Interviewer: The target is Coenzyme Q-binding protein COQ10 START domain-containing protein, from Actinomycetes.

Target sequence: MTHVPALASTDAQEYRTMHTYDVTVTTGASPETVWKLLVDASSWPLWSKVDSLDTARSAGLDPGGDDAVGAVRAFRTGRTVTGERLTEKVEGRVLAYEDAFNSSMRNYRARIELTPAAGGSGTAIHWYGEYETSRLLGWFMPRYLQKFMRGMAEGLARYAEEHSV

Starting binder: MKKRKKDDRDDLFDDDDFLEDMLMYLAFVLRKARAARANGEDSLLDEAEFRFAEDLEDHLERELRRRRRR

Designer: All structures and binding changes here are computational predictions, not measurements.

Interviewer: What do Lys5Leu and Arg9Trp do to the binder?

Designer: They are expected to leave affinity about the same. Both first-helix positions gain partners as the binder shifts: Leu5 meets target Tyr159, and Trp9 meets target Lys49. Packing against target Ser103 and Arg79 is lost, perhaps offsetting this. The starting binder remains the working design.

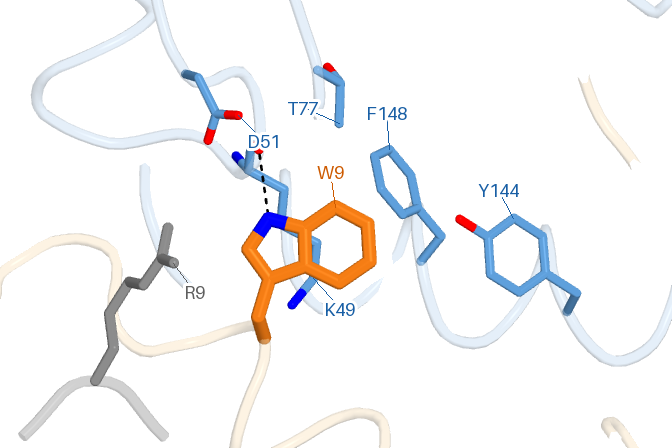
Arg9Trp near target Lys49, with the old binder overlaid on the new pose, the old side chain gray, the new one orange and target residues blue. The close-ups each come from a single predicted structure, whose polar contacts are dashed; some don't hold up in repeat predictions, and the text doesn't count them.

Interviewer: What about Lys5Val, Phe28Tyr and Leu56Tyr?

Designer: Predicted stability is essentially unchanged, so they are dropped. In the third helix, Tyr56 hydrogen-bonds to target Tyr144 but leaves target Phe140, which binder Phe52 and Leu60 now cover. Tyr28 loses phenylalanine's contacts with target Val4 and Leu7, while Val5 has no lasting partner.

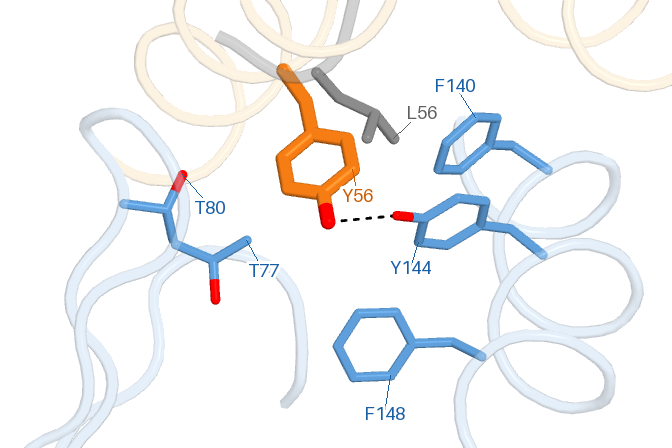
Leu56Tyr with target Phe140, Tyr144 and Phe148.

Interviewer: And Leu12Phe, Phe13Tyr and Asp55His?

Designer: That combination is expected to reduce affinity and is not kept. The binder moves, and position 55 trades its salt bridge with target Arg79 for a hydrogen bond to target Thr80. A mostly neutral histidine may suit that arginine less well, though the loop mutations could matter even without steady contacts.

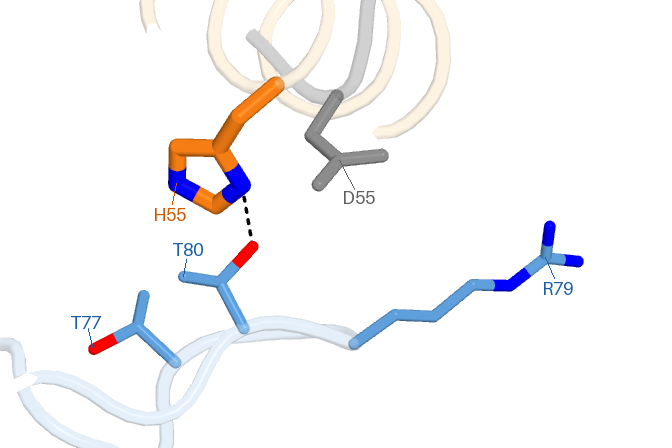
Asp55His with target Thr77, Arg79 and Thr80.

Interviewer: How do Lys5Arg and Leu60Val fare?

Designer: Affinity is expected to hold roughly level, so the working design stands. Neither new residue engages the target, and Leu60 only grazed target Tyr144. Binder Phe18 and Met22 lose some packing as the pose changes, at no evident cost.

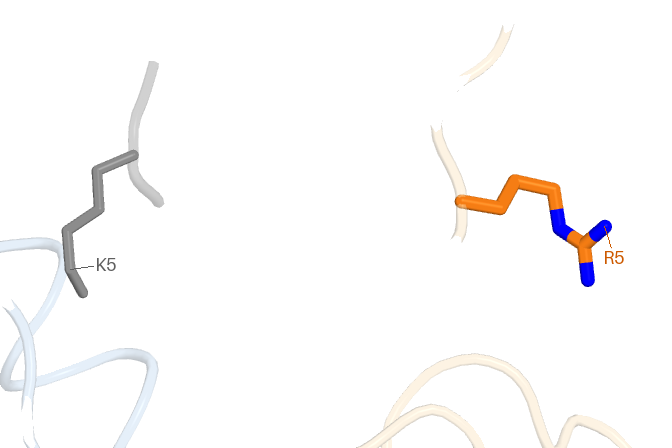
Lys5Arg, with the old binder overlaid on the new pose.

Interviewer: What happens with Leu26Ala and Leu44Tyr?

Designer: They are predicted to destabilize the complex and are discarded. Leu26, in the second helix, rests against target Phe140, which alanine fails to reach. Loop residue 44 touches target Leu136 either way. Lost hydrophobic packing is a plausible cause, but the binder also repositions, and neither mutation is isolated.

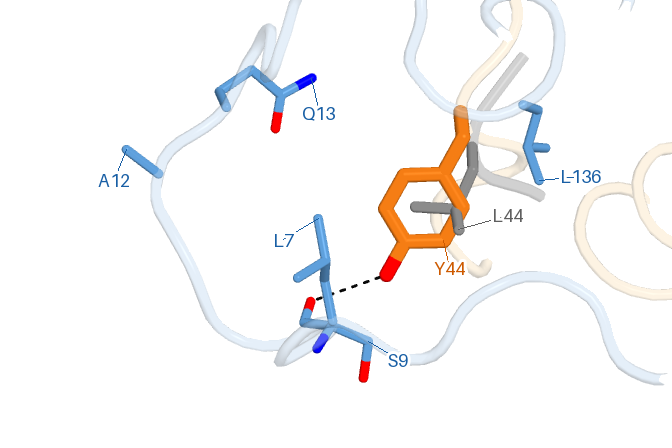
Leu44Tyr with target Leu7, Ala12 and Leu136.

Interviewer: What about Asp16Ile, Asp58Glu and His59Tyr?

Designer: Together they are expected to enhance affinity, and this becomes the working design. None of the old residues had a steady partner. With the pose adjusted, Glu58 in the third helix forms a salt bridge with target Arg79, and Tyr59 lies against target Thr77 and Gly78. The longer acid and larger ring may reach this patch more easily. Ile16 makes no lasting contact, while binder Asp11 gains a salt bridge to target Lys49.

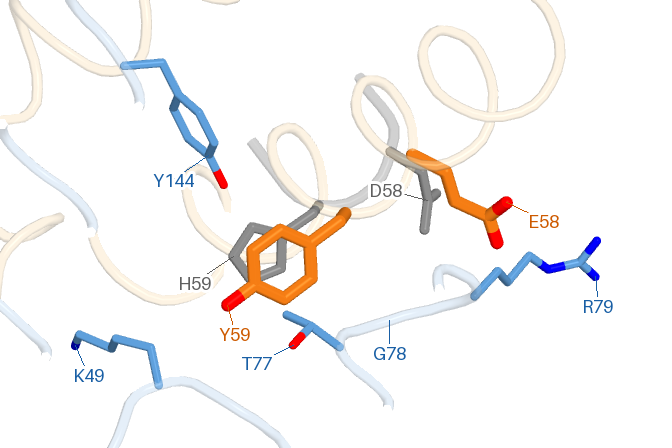
His59Tyr and Asp58Glu with target Thr77, Gly78 and Arg79.

Interviewer: And Glu49Asn with Phe52Asn?

Designer: The pair is predicted to destabilize the complex greatly and is rejected. In the working design's third helix, Glu49 pairs with target Arg16 and touches target Leu137, while Phe52 sits against target Thr80, Ser104 and Met141. Asparagine offers neither the charge nor the ring, a possible explanation, but the variant cannot be placed reliably, so its contacts are unknown.

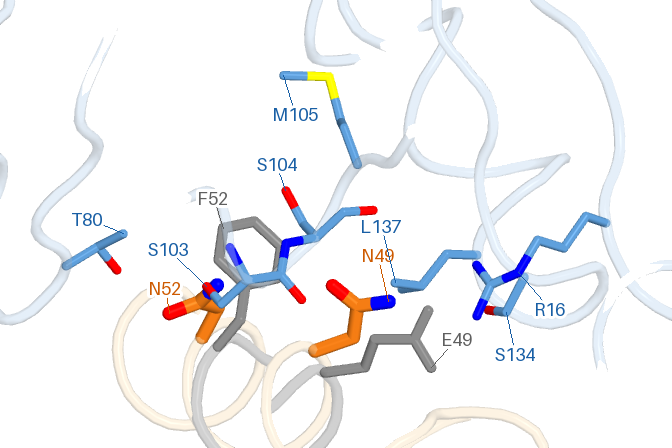
Glu49Asn and Phe52Asn overlaid on the earlier pose, with target Arg16, Ser104 and Leu137.

Interviewer: How about Tyr25Phe, Asp55Glu and Arg67Lys?

Designer: These are expected to reduce affinity, so they are left out. Phe25 retains tyrosine's contacts with target Trp139 and Phe140. Glu55 stays against target Arg79 and adds a hydrogen bond to target Thr80, and position 67 remains unengaged. Binder Met22 loses target Tyr144, but the contacts offer no clear explanation.

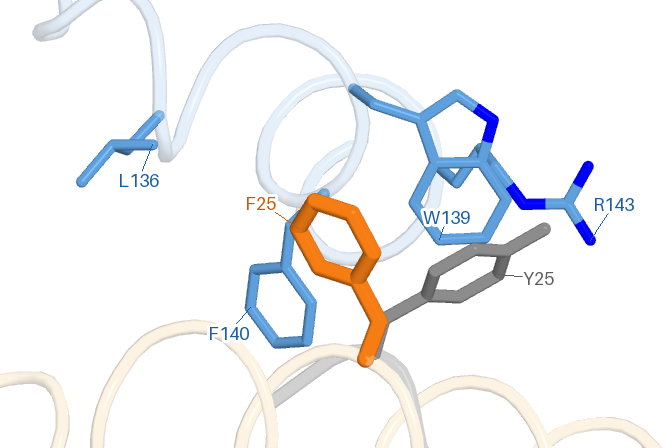
Tyr25Phe with target Trp139 and Phe140.

Interviewer: What do Val29Glu and Phe52Gln do?

Designer: They are expected to reduce affinity sharply, and neither is kept. Val29 had covered target Leu136, and Phe52 the patch around target Met141. The new arrangement is too uncertain to read, but polar replacements probably suit those greasy side chains poorly.

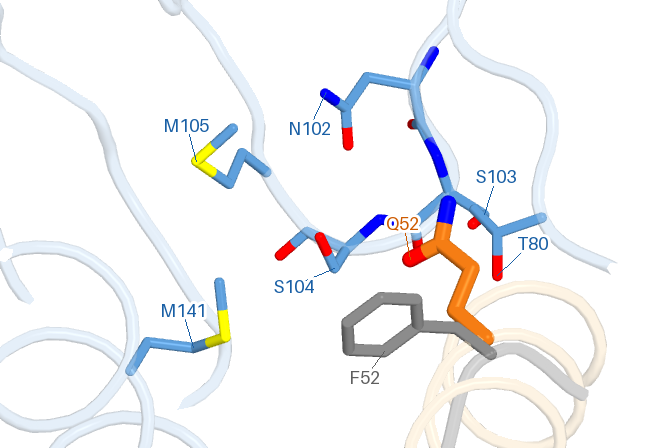
Phe52Gln overlaid on the earlier pose, with target Thr80, Ser104 and Met141.

Interviewer: And Leu12Phe, Lys32Glu and Glu49Phe?

Designer: This design is predicted to destabilize the complex severely and is set aside. Phe49 touches target Leu136 and Leu137, but gives up glutamate's salt bridge to target Arg16 and backbone hydrogen bond to target Ser103. Phe12 adds contact with target Lys49, and Glu32 only brushes target Leu7. The binder shifts, and its Asp11 and Asp46 lose salt bridges too. Extra packing apparently cannot replace these polar interactions.

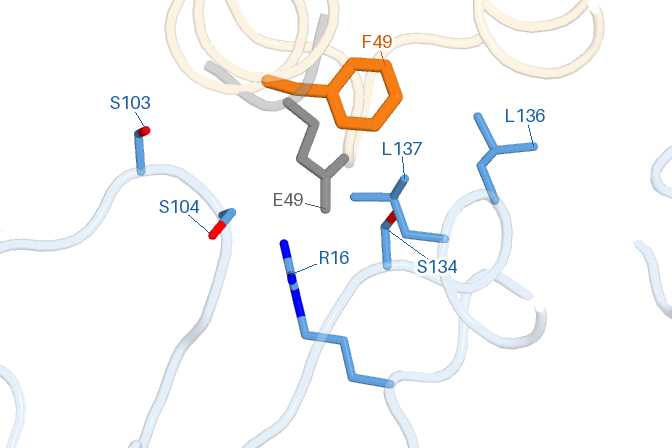
Glu49Phe with target Arg16, Ser103, Leu136 and Leu137.

Interviewer: What comes of Asp10Asn and Leu60Lys?

Designer: They are expected to reduce affinity greatly, so the working design stays. There, Leu60 leans on target Tyr144, while Asp10 skims target Glu154 and Arg158. Swapping leucine for a charged residue may spoil that packing, but there is no dependable pose to check, and either mutation could be responsible.

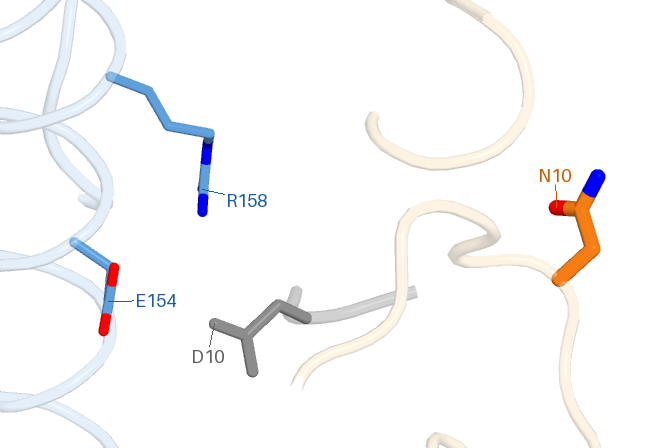
Asp10Asn overlaid on the earlier pose, with target Glu154 and Arg158.

Interviewer: What about Phe18Glu, Tyr25Leu and Arg67Glu?

Designer: The complex is predicted to be about as stable as before, so they are not adopted. In the second helix, Glu18 loses the ring's contacts with target Arg143 and Tyr144 but forms a possibly compensating salt bridge with target Lys147, while binder Asp15 loses its own. Leu25 keeps target Phe140 and releases Trp139. Position 67 still has no partner.

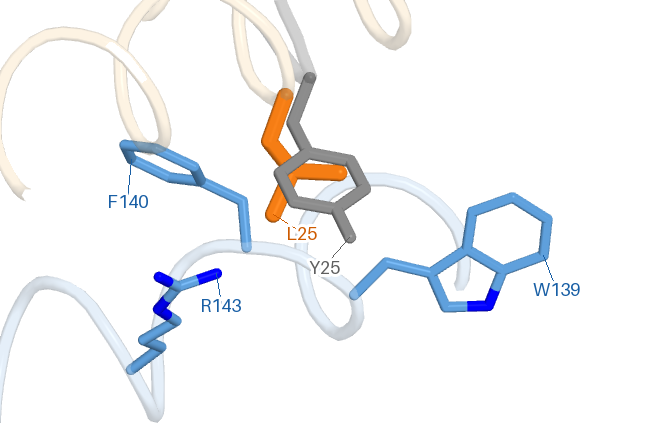
Tyr25Leu with target Trp139, Phe140 and Arg143.

Interviewer: And Asp10Asn with Leu26Lys?

Designer: These are predicted to destabilize the complex strongly and are dropped. Lys26 loses leucine's contact with target Phe140, as alanine did, suggesting that this spot needs a sizeable hydrophobic residue. Asn10 has no steady partner, and binder Asp11 and Leu12 lose contacts. Since both designs containing Asp10Asn fare badly, it may contribute as well.

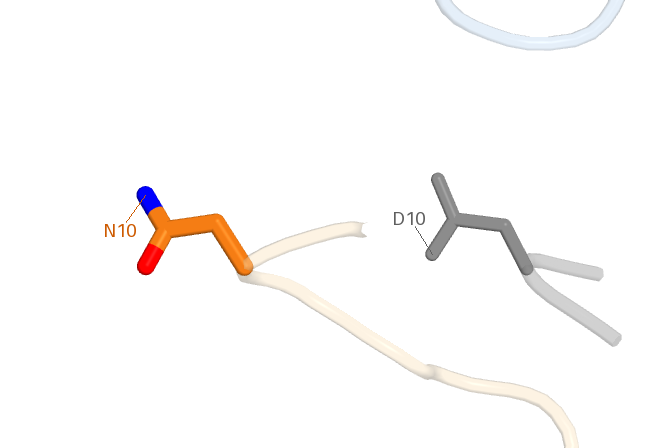
Asp10Asn, with the old binder overlaid on the new pose.

Interviewer: How do Tyr25Val, Asp42Pro and Ala48Glu fare?

Designer: They are predicted to stabilize the complex, and all enter the working design. Glu48 keeps alanine's contact with target Ser103 and adds a salt bridge to target Arg106. Where Asp42 hardly reached target Tyr15, Pro42 settles against target Asp11 and Ala12, and may stiffen its loop. Val25 holds target Phe140 without Trp139. The credit cannot be divided among them.

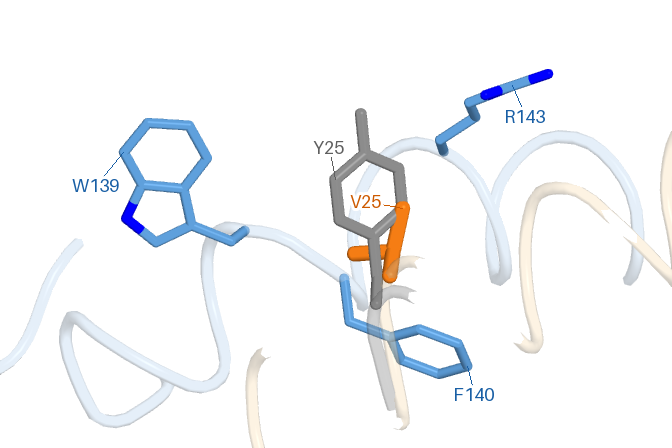
Tyr25Val with target Trp139, Phe140 and Arg143.

Interviewer: What happens with Met1Val, Leu19Thr and Ala53Val?

Designer: They are expected to reduce affinity steeply and are not retained. None of these positions had a steady contact, and only Val53 gains one, with target Leu137. The binder moves, separating its Phe18, Asp21 and Lys32 from target Tyr144, Arg143 and Leu136, respectively. Valine may crowd the interface, or the beta-branched replacements may weaken the helices.

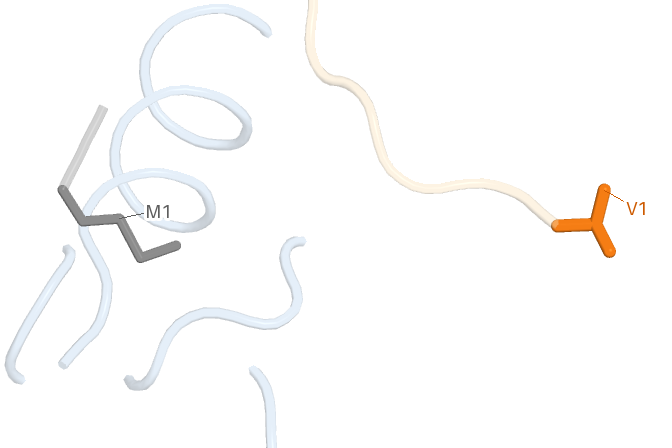
Met1Val, with the old binder overlaid on the new pose.

Interviewer: And Asp21Glu with Ser43Pro?

Designer: This pair is expected to enhance affinity and is carried forward. Position 21 forms a salt bridge with target Arg143 both before and after. Pro43 loses serine's faint contact with target Ala12 and Glu14, and binder Phe18 leaves target Arg143. The contacts do not explain the gain, though glutamate's helix preference or proline's rigidity might.

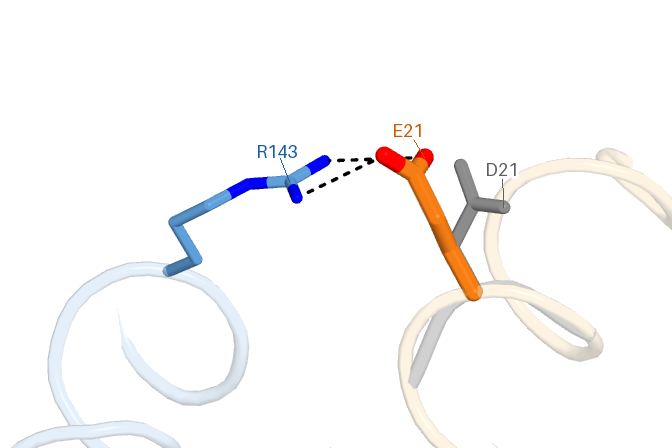
Asp21Glu with target Arg143.

Interviewer: Which design comes out best overall?

Designer: The one combining Asp16Ile, Asp21Glu, Tyr25Val, Asp42Pro, Ser43Pro, Ala48Glu, Asp58Glu and His59Tyr. Together these are expected to enhance affinity greatly over the start, and the interface is modelled with confidence.

Its sequence is: MKKRKKDDRDDLFDDIDFLEEMLMVLAFVLRKARAARANGEPPLLDEEEFRFAEDLEEYLERELRRRRRR

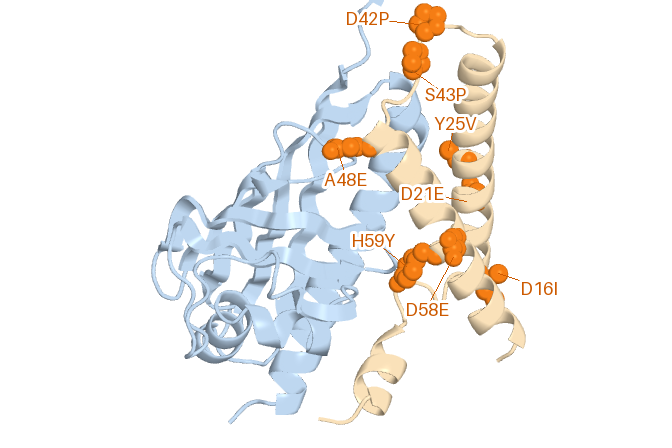
The whole final complex, with the target pale blue, the binder pale orange and side chains that differ from the start as orange spheres.

Interviewer: So what does this target want from a binder?

Designer: The predictions favor a hydrophobic face against the target's helical stretch from Leu136 to Phe148. Binder Met22, Val25, Leu26 and Leu56 cover target Phe140, binder Val29, Leu44 and Leu45 meet target Leu136, and binder Leu60 meets target Tyr144. The binder's Phe52 ring lies among target Thr80, Ser104, Leu137 and Met141. Binder positions 18 and 25 appear able to do without aromatic rings.

Around that core, they favor acids facing positive charges: binder Asp15, Glu21, Asp46 and Glu58 pair with target Lys147, Arg143, Arg106 and Arg79, respectively. Binder Glu49 hydrogen-bonds to target Ser134 and, through its backbone, Ser103, while binder Tyr59 lays a ring over target Thr77 and Gly78.

The predictions disfavor shrinking binder Leu26, putting polar or charged residues at 26, 29, 52 or 60, and replacing Glu49. They also suggest caution at binder Asp10, Ala53 and Asp55. Because the mutations come in groups, each of these preferences is an inference.